# Antibody design review: a cupin domain-containing protein

A tryptophan on a strand near the N terminus marks this site on a cupin domain-containing protein from Actinomycetes. Around it lie other aromatic side chains and loops bearing charged residues.

Target sequence: MSGLWRIGPEEGAEFPYKPADTDTFHVIEGEAELETPDGEKIEVVAGGIYSFPAGFTATWRTRSPFMKFFVVG

Starting antibody Fv: VH: EVQLVESGAEVKKPGSSVKVSCKASGYPFKIYDMHWVRQAPGQGLEWMGGIMRMYEYEYYAQKFQGRVTITADESTSTAYMELSSLRSEDTAVYYCARTPPSRYYGMDVWGQGTTVTVSS VL: QSALTQPASVSGSLGQSVTISCTGTSSYIGAGKYVSWYQQHPGKAPNLMIYENKRASGVSNRFSGSKSGNTASLTISGLQAEDEADYYCSSFNWKLGYVFGGGTKLTVL

The predicted pose of the binder on its target:
């Protein structure tokens, strides 16, 4: 499954990131931080390609307008 | 054909709970978000909460925090909304509605609505 | 009281145009926020008409959405009898979730 997922330019999103299936995505616009429960911080930035397995757990914090093209599964 | 089919009408006493189901078909259930919106007789639409299917994350309107639980069962493609500690002002039609992952906050398919009546 | 303010009613004559406003704080309608519009006929579920100022699939080109500052607008041109309905705006905020305006009853004269 694939699609576009985005957050608006003045909206700060913070939510638990816990992909139900492997989430592979290309960041088209913006940046976000993923903070794991043990305090590791992962930056996802425009132009990057990232993949997180099902059951990965972090806090997602969007810092800017954000858009990703995702493939799940 | 994309469909959301809700469970039948309910009559409840104050203080009890109600659980409404929403069976989805015709689309990939696990990547669309599901929302619950209610409408009291003669009143407007009121968002209660939703579940972000891809990330197993739930949102609740502040007004309903602590009284509403939204869940989903992937194996049956069914979403649920349970509202506890019912009061007469909870008498309403309860809709489920989906938002597509790439259509940014538009509820493009709605269930037919479930009438819940709370009376003593 | 809704965080999105709509007029309680508007009216227009067959063939004319009407505009329904939806005003809120920048948290809901400001730059980069997306406003959706729904039409609801009596006894039926709401129907998505506009999202991101674009028409939903199958919606007549008589319906258009726009936004300026903290006000979104739904414009319906060439009014027809079947346009008589309730209309709701809606927006999303990550802190507060979704919100609907109070609704506007459109009467076609």
């Amino acid at each position: 499954m694939s699609g576009l997922w985005r957050i608006g330019p003045e909206e700060g999103a913070e939510f638990p990131y816990k992909p139900a299936d492997t989430d592979t995505f290309h960041v088209i616009e913006g940046e976000a931080e993923l903070e794991t429960p043990d305090g590791e911080k992962i930056e996802v930035v425009a132009g990057g390609i990232y993949s997180f397995p099902a059951g990965f757990t972090a806090t997602w914090r969007t810092r800017s307008p954000f858009m990703k093209f995702f493939v799940v599964g | 054909e994309v469909q959301l089919v809700e469970s039948g009408a309910e009559v409840k006493k104050p203080g009890s709970s109600v659980k409404v189901s929403c069976k989805a078909s015709g689309y990939p259930f696990k990547i669309y978000d599901m929302h619950w919106v209610r409408q009291a007789p003669g009143q407007g639409l009121e968002w209660m909460g939703g579940i972000m299917r891809m990330y197993e994350y739930e949102y609740y309107a502040q007004k309903f925090q602590g009284r509403v639980t939204i869940t989903a069962d992937e194996s049956t493609s069914t979403a649920y909304m349970e509202l506890s500690s019912l009061r007469s002002e909870d008498t309403a039609v309860y809709y489920c509605a989906r938002t597509p992952p790439s259509r940014y906050y538009g509820m493009d398919v709605w269930g037919q609505g479930t009438t819940v009546t709370v009376s003593s | 009281q809704s965080a999105l303010t709509q007029p309680a009613s508007v009216s227009g004559s067959l063939g004319q145009s009407v505009t329904i406003s939806c005003t809120g704080t920048s948290s809901y309608i400001g730059a980069g926020k997306y406003v959706s519009w729904y039409q609801q006929h009596p006894g039926k579920a709401p129907n998505l008409m506009i999202y991101e100022n674009k028409r939903a699939s199958g919606v007549s080109n008589r319906f258009s959405g726009s936004k300026s500052g903290n006000t979104a607008s739904l414009t319906i041109s060439g009014l027809q009898a079947e346009d008589e309905a309730d209309y709701y705006c809606s927006s999303f905020n990550w802190k507060l979730g979704y919100v609907f305006g109070g609704g506007t009853k459109l009467t076609v004269l």

Structures and outcomes here are all computed, so every change in binding is a prediction rather than a measurement. Binder residues are labelled heavy or light and numbered sequentially along each chain, not by an antibody scheme. Each trial makes one swap in the template, meaning the best design so far.

## The target's Lys18 loop and N-terminal strand

With heavy Glu56 to Tyr, in CDR-H2, the binder is predicted to hold the target less avidly. The glutamate forms a salt bridge with target Lys18 and rests against target Ala20. A neutral ring cannot replace that charge pairing, which may explain the loss, though the variant cannot be placed reliably.

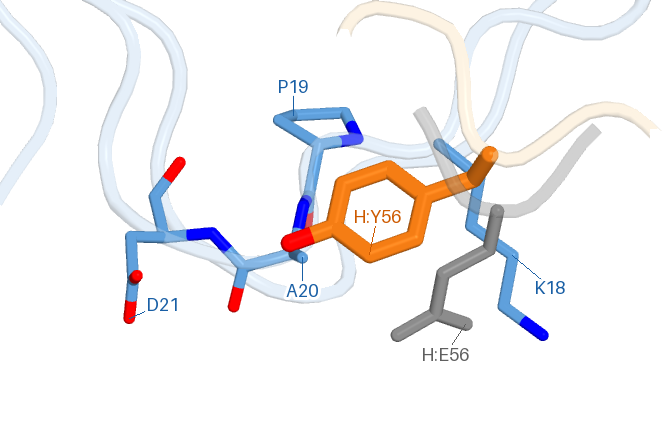
Heavy Glu56 (gray) to Tyr (orange), with the variant laid onto the template's pose, beside target Lys18, Pro19, Ala20 and Asp21 (blue). In every panel, a dashed line is a polar contact in that particular model; some don't hold up in repeat predictions, and the text doesn't count them.

With heavy Ser102 to Glu in place in CDR-H3, the binder far outperforms the template in predicted binding. The serine only grazes target Leu4, whereas the glutamate lies against it and makes a backbone hydrogen bond to target Arg6. Heavy Ile31 also gains contact with target Phe70, and heavy Pro101 with target Trp5, suggesting that the loops seat more closely. The swap is carried forward.

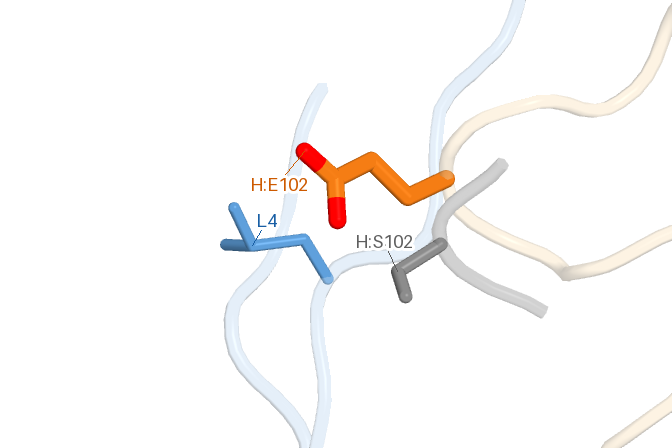
Heavy Ser102 to Glu, beside target Leu4.

## Around target Phe70 and Leu4

Here heavy Ile31 to Leu, in CDR-H1, is examined. Predicted binding is diminished by it. Both isomers touch target Met1 and Phe70, so the contacts do not explain the difference. Isoleucine's branch near the backbone may simply fit this nonpolar patch better.

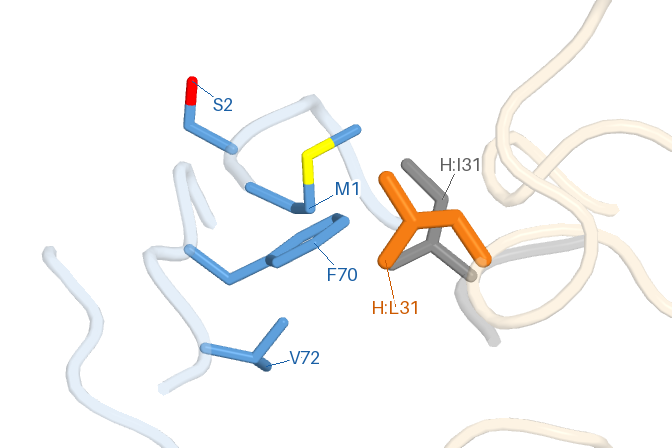
Heavy Ile31 to Leu, with target Met1, Ser2, Phe70 and Val72.

With heavy Met54 to Phe, in CDR-H2, the binder is expected to bind far less avidly. The methionine leans on target Phe70 while its backbone hydrogen-bonds to that of target Ala20. No dependable pose emerges for the variant; perhaps a rigid ring cannot follow the path of the flexible chain.

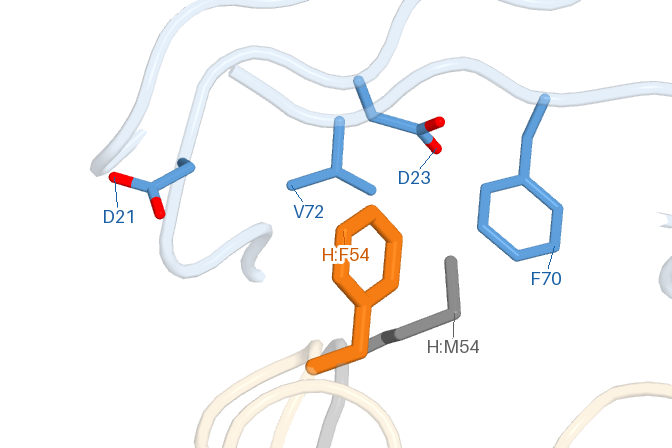
Heavy Met54 to Phe, with target Asp21, Asp23, Phe70 and Val72.

With heavy Glu102 to Phe in place, the modelled binder falls far short of the template. The ring spreads across target Leu4, Trp5 and Arg6, but the backbone hydrogen bond to target Arg6 disappears, and heavy Pro101 leaves target Phe70. The added nonpolar surface apparently cannot pay for disturbing the loop.

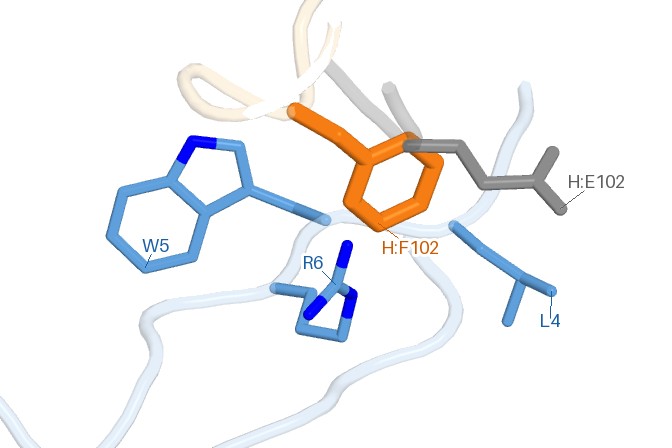
Heavy Glu102 to Phe, along target Leu4, Trp5 and Arg6.

This trial examines heavy Ile31 to Met, which lowers computed binding. Methionine keeps the contacts with target Met1 and Phe70. Elsewhere, heavy Glu102 gains packing against target Arg6, while heavy Pro101 loses target Phe70. Together with the leucine result, this suggests that shape matters here as well as hydrophobicity.

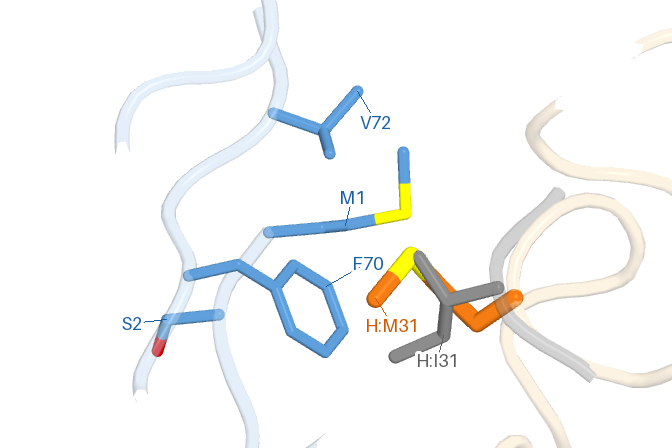
Heavy Ile31 to Met, with target Met1, Ser2, Phe70 and Val72.

## Target Arg6 and the CDR-H2 flank

With light Glu52 to Asp, in CDR-L2, the binder is predicted to bind less tightly. The glutamate makes a salt bridge with target Arg6; aspartate, equally charged but one carbon shorter, keeps no lasting contact. Reach is the likely problem, and new packing of heavy Glu102 against that arginine does not compensate.

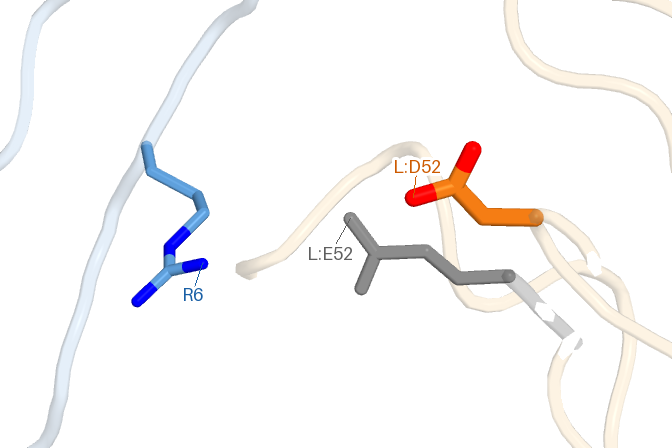
Light Glu52 to Asp, near target Arg6.

With heavy Tyr57 to Arg in place in CDR-H2, the binder underperforms the template by a wide computed margin. The tyrosine lies against target Phe15 and Pro16, both natural partners for an aromatic ring. A charged side chain probably suits them poorly, although the arginine's placement is uncertain.

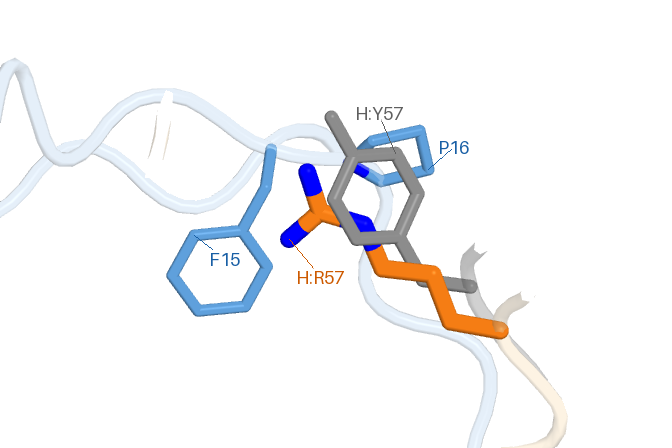
Heavy Tyr57 to Arg, with target Phe15 and Pro16.

Here heavy Arg53 to Leu, also in CDR-H2, is examined. Predicted binding is enhanced by it, and the swap joins the template. Either residue merely brushes target Ala20, so direct contacts offer no explanation. An effect on the loop's shape or charge is possible.

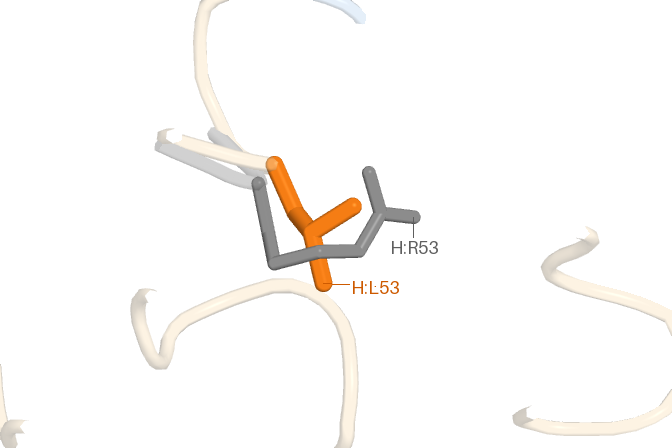
Heavy Arg53 to Leu, with no target residue close enough to be drawn.

## The N-terminal strand and the aromatic cluster

With heavy Glu102 to Ser, restoring the starting residue, the binder is expected to bind less avidly. In the current template the glutamate rests on target Leu4, and their backbones share a hydrogen bond. Serine gives up both and touches target Arg6 instead. No salt bridge is involved, so glutamate may act by positioning the backbone.

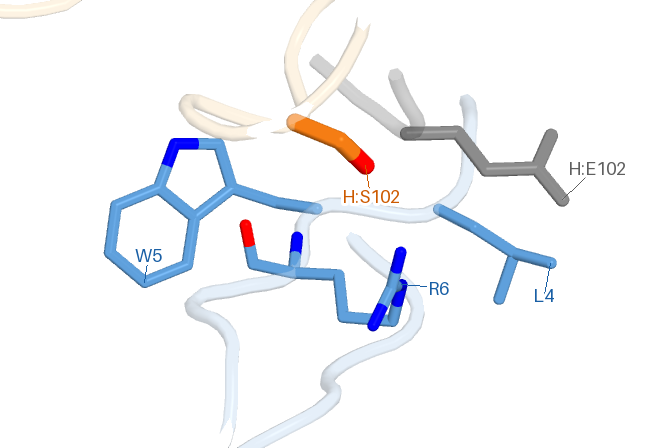
Heavy Glu102 to Ser, with the old binder laid onto the new pose, beside target Leu4, Trp5 and Arg6.

With heavy Tyr55 to Trp in place in CDR-H2, predicted binding drops far below the template's. The tyrosine nestles among target Trp5, Phe15, Tyr17 and Lys18 and hydrogen-bonds to target Lys68. Tryptophan lacks the hydroxyl and may be too bulky, though there is no trustworthy pose to confirm this.

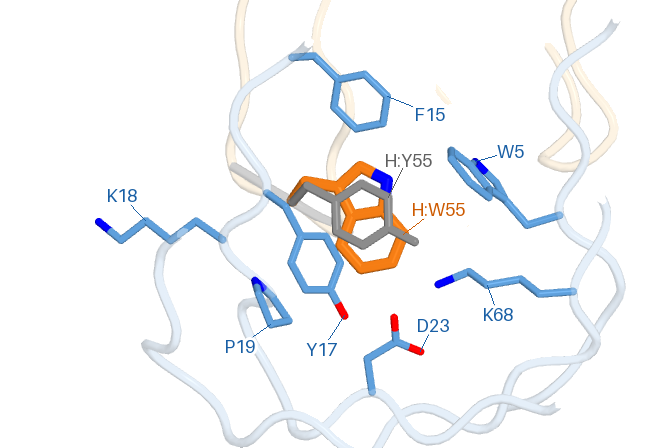
Heavy Tyr55 to Trp, among target Trp5, Phe15, Tyr17, Lys18 and Lys68.

This trial examines light Trp94 to Ser, in CDR-L3. Computed binding is greatly diminished. The indole spans target Ile7, Glu10, Ala13 and Phe15; serine keeps only target Glu10 and Ala13, adding hydrogen bonds to the former.

Other polar links appear: light Lys33 forms a salt bridge with target Glu10, and heavy Arg103 and Tyr104 bond to the backbone of target Arg6 and Gly8, respectively. Heavy Glu102, however, loses its backbone bond with target Leu4. The polar gains seem a poor exchange for that bond and the indole's broad nonpolar cover.

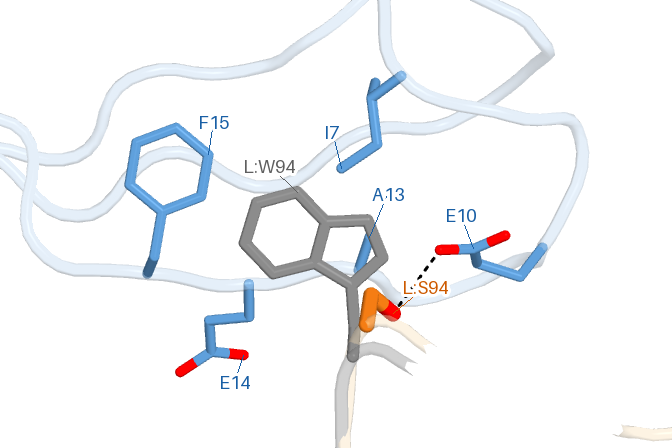
Light Trp94 to Ser, with target Ile7, Glu10, Ala13 and Phe15.

## CDR-H3, CDR-L3 and the target's Gly8 loop

With heavy Arg103 to Ser, in CDR-H3, the binder is predicted to bind more avidly. Neither residue holds a steady contact, but heavy Tyr104 gains hydrogen bonds to target Glu10 and the backbone of target Gly8, and heavy Met54 now reaches target Trp5. A smaller side chain may let the neighbouring residues settle. This variant becomes the template.

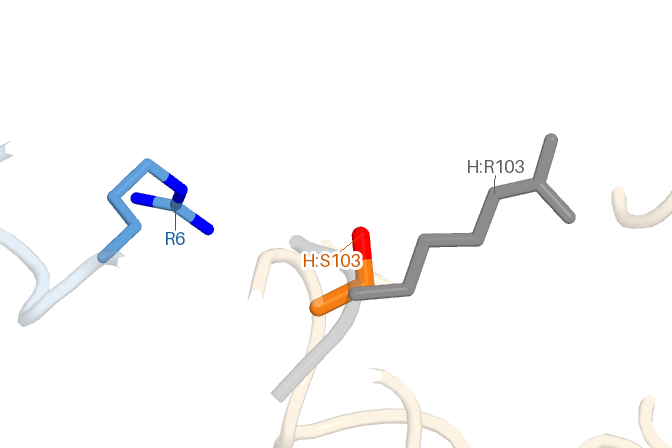
Heavy Arg103 to Ser, near target Arg6.

With light Tyr98 to Leu in place in CDR-L3, the modelled binder underperforms the template. Neither side chain consistently meets the target, yet heavy Tyr104 loses its bond to the backbone of target Gly8. The light-chain tyrosine may therefore support CDR-H3 indirectly.

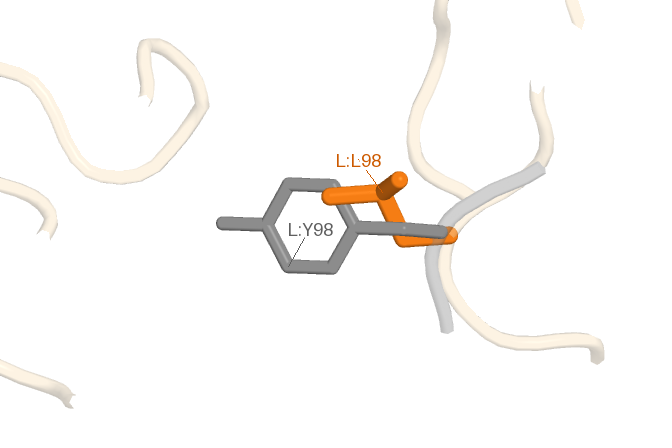
Light Tyr98 to Leu, with no target residue near enough to appear.

Here heavy Ser103 to Trp is examined. Predicted binding is weakened by it. Unlike serine, the tryptophan reaches target Ile7, but heavy Tyr104 loses its own contact there, along with its hydrogen bonds to target Gly8 and Glu10. As with arginine, bulk at this position seems to hinder the neighbour.

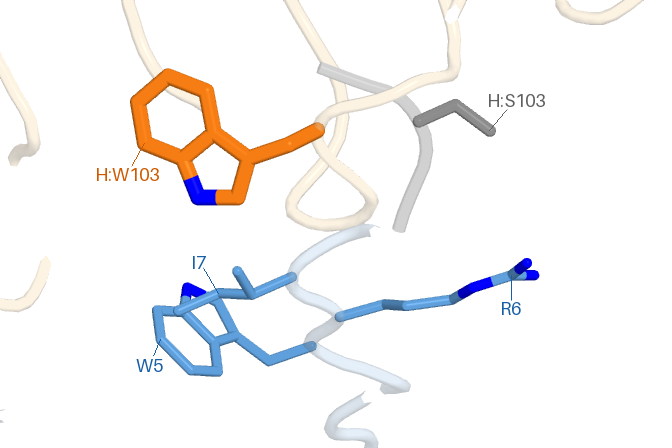
Heavy Ser103 to Trp, with target Trp5, Arg6 and Ile7.

## Around target Trp5 and Glu10

With heavy Tyr55 to His, the binder is expected to bind much less avidly. The smaller ring still meets target Trp5 and Tyr17 but loses target Phe15 and the hydrogen bond to target Lys68. Light Trp94 also loses a hydrogen bond to target Glu10. Since tryptophan fares badly too, this pocket appears to need tyrosine's particular length and hydroxyl.

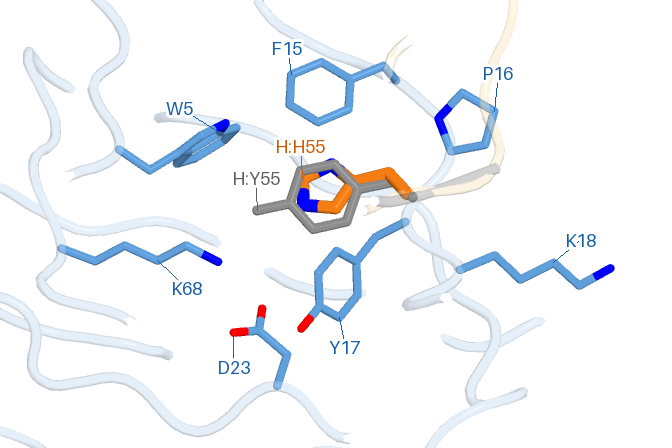
Heavy Tyr55 to His, among target Trp5, Phe15, Tyr17 and Lys68.

With heavy Tyr104 to Pro in place in CDR-H3, the binder roughly matches the template in predicted binding. The tyrosine lies against target Arg6 and Ile7 and bonds to target Gly8 and Glu10; proline only skims the arginine. Light Trp94 also loses its bond to target Glu10. Heavy Tyr105, however, now touches target Gly8 and bonds to its backbone, which may offset the losses. The template keeps heavy Tyr104.

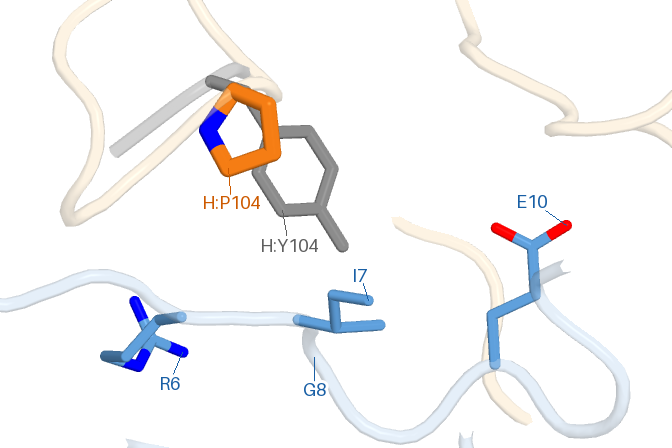
Heavy Tyr104 to Pro, with target Arg6, Ile7, Gly8 and Glu10.

This trial examines heavy Met54 to Thr. Computed binding is sharply reduced. The backbone bond with target Ala20 survives, but the short side chain reaches neither target Trp5 nor target Phe70, and light Trp94 loses its bond to target Glu10. Read alongside the phenylalanine trial, this suggests a need for both length and flexibility.

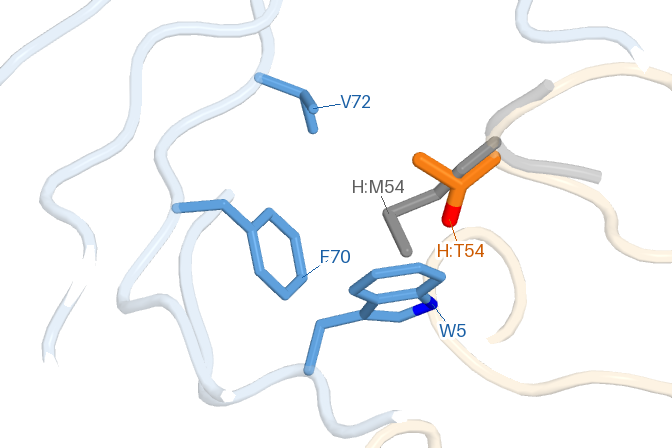
Heavy Met54 to Thr, with target Trp5, Phe70 and Val72.

## The whole interface

The best design carries heavy Arg53 to Leu, heavy Ser102 to Glu and heavy Arg103 to Ser. It is predicted to bind far better than the starting antibody, and its interface is modelled with confidence.

Final design: VH: EVQLVESGAEVKKPGSSVKVSCKASGYPFKIYDMHWVRQAPGQGLEWMGGIMLMYEYEYYAQKFQGRVTITADESTSTAYMELSSLRSEDTAVYYCARTPPESYYGMDVWGQGTTVTVSS VL: QSALTQPASVSGSLGQSVTISCTGTSSYIGAGKYVSWYQQHPGKAPNLMIYENKRASGVSNRFSGSKSGNTASLTISGLQAEDEADYYCSSFNWKLGYVFGGGTKLTVL

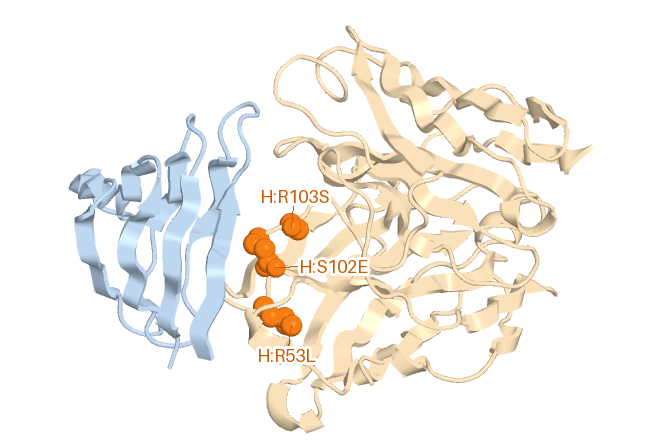
The final complex, with the target pale blue, the binder pale orange and the side chains that differ from the start as orange spheres.

The predictions favor closely fitted cover for the target's nonpolar residues. Heavy Tyr55 sits among target Trp5, Phe15 and Tyr17 and bonds to target Lys68. Flexible heavy Met54 spans target Trp5 and Phe70, and branched heavy Ile31 meets target Met1 and Phe70. Aromatic rings at heavy Tyr57 and light Trp94 complete the cover of target Phe15.

At the edges, they favor glutamates: heavy Glu56 for target Lys18, light Glu52 for target Arg6, and heavy Glu102 for packing and backbone pairing with target Leu4. Behind the contacts, they prefer leucine at heavy 53, a small residue at heavy 103 and tyrosine at light 98, while heavy 104 tolerates proline.

They argue against resizing the fitted side chains, shortening or removing the salt-bridging acids, putting large rings at heavy 102 or 103, and trading aromatic cover for polar contacts.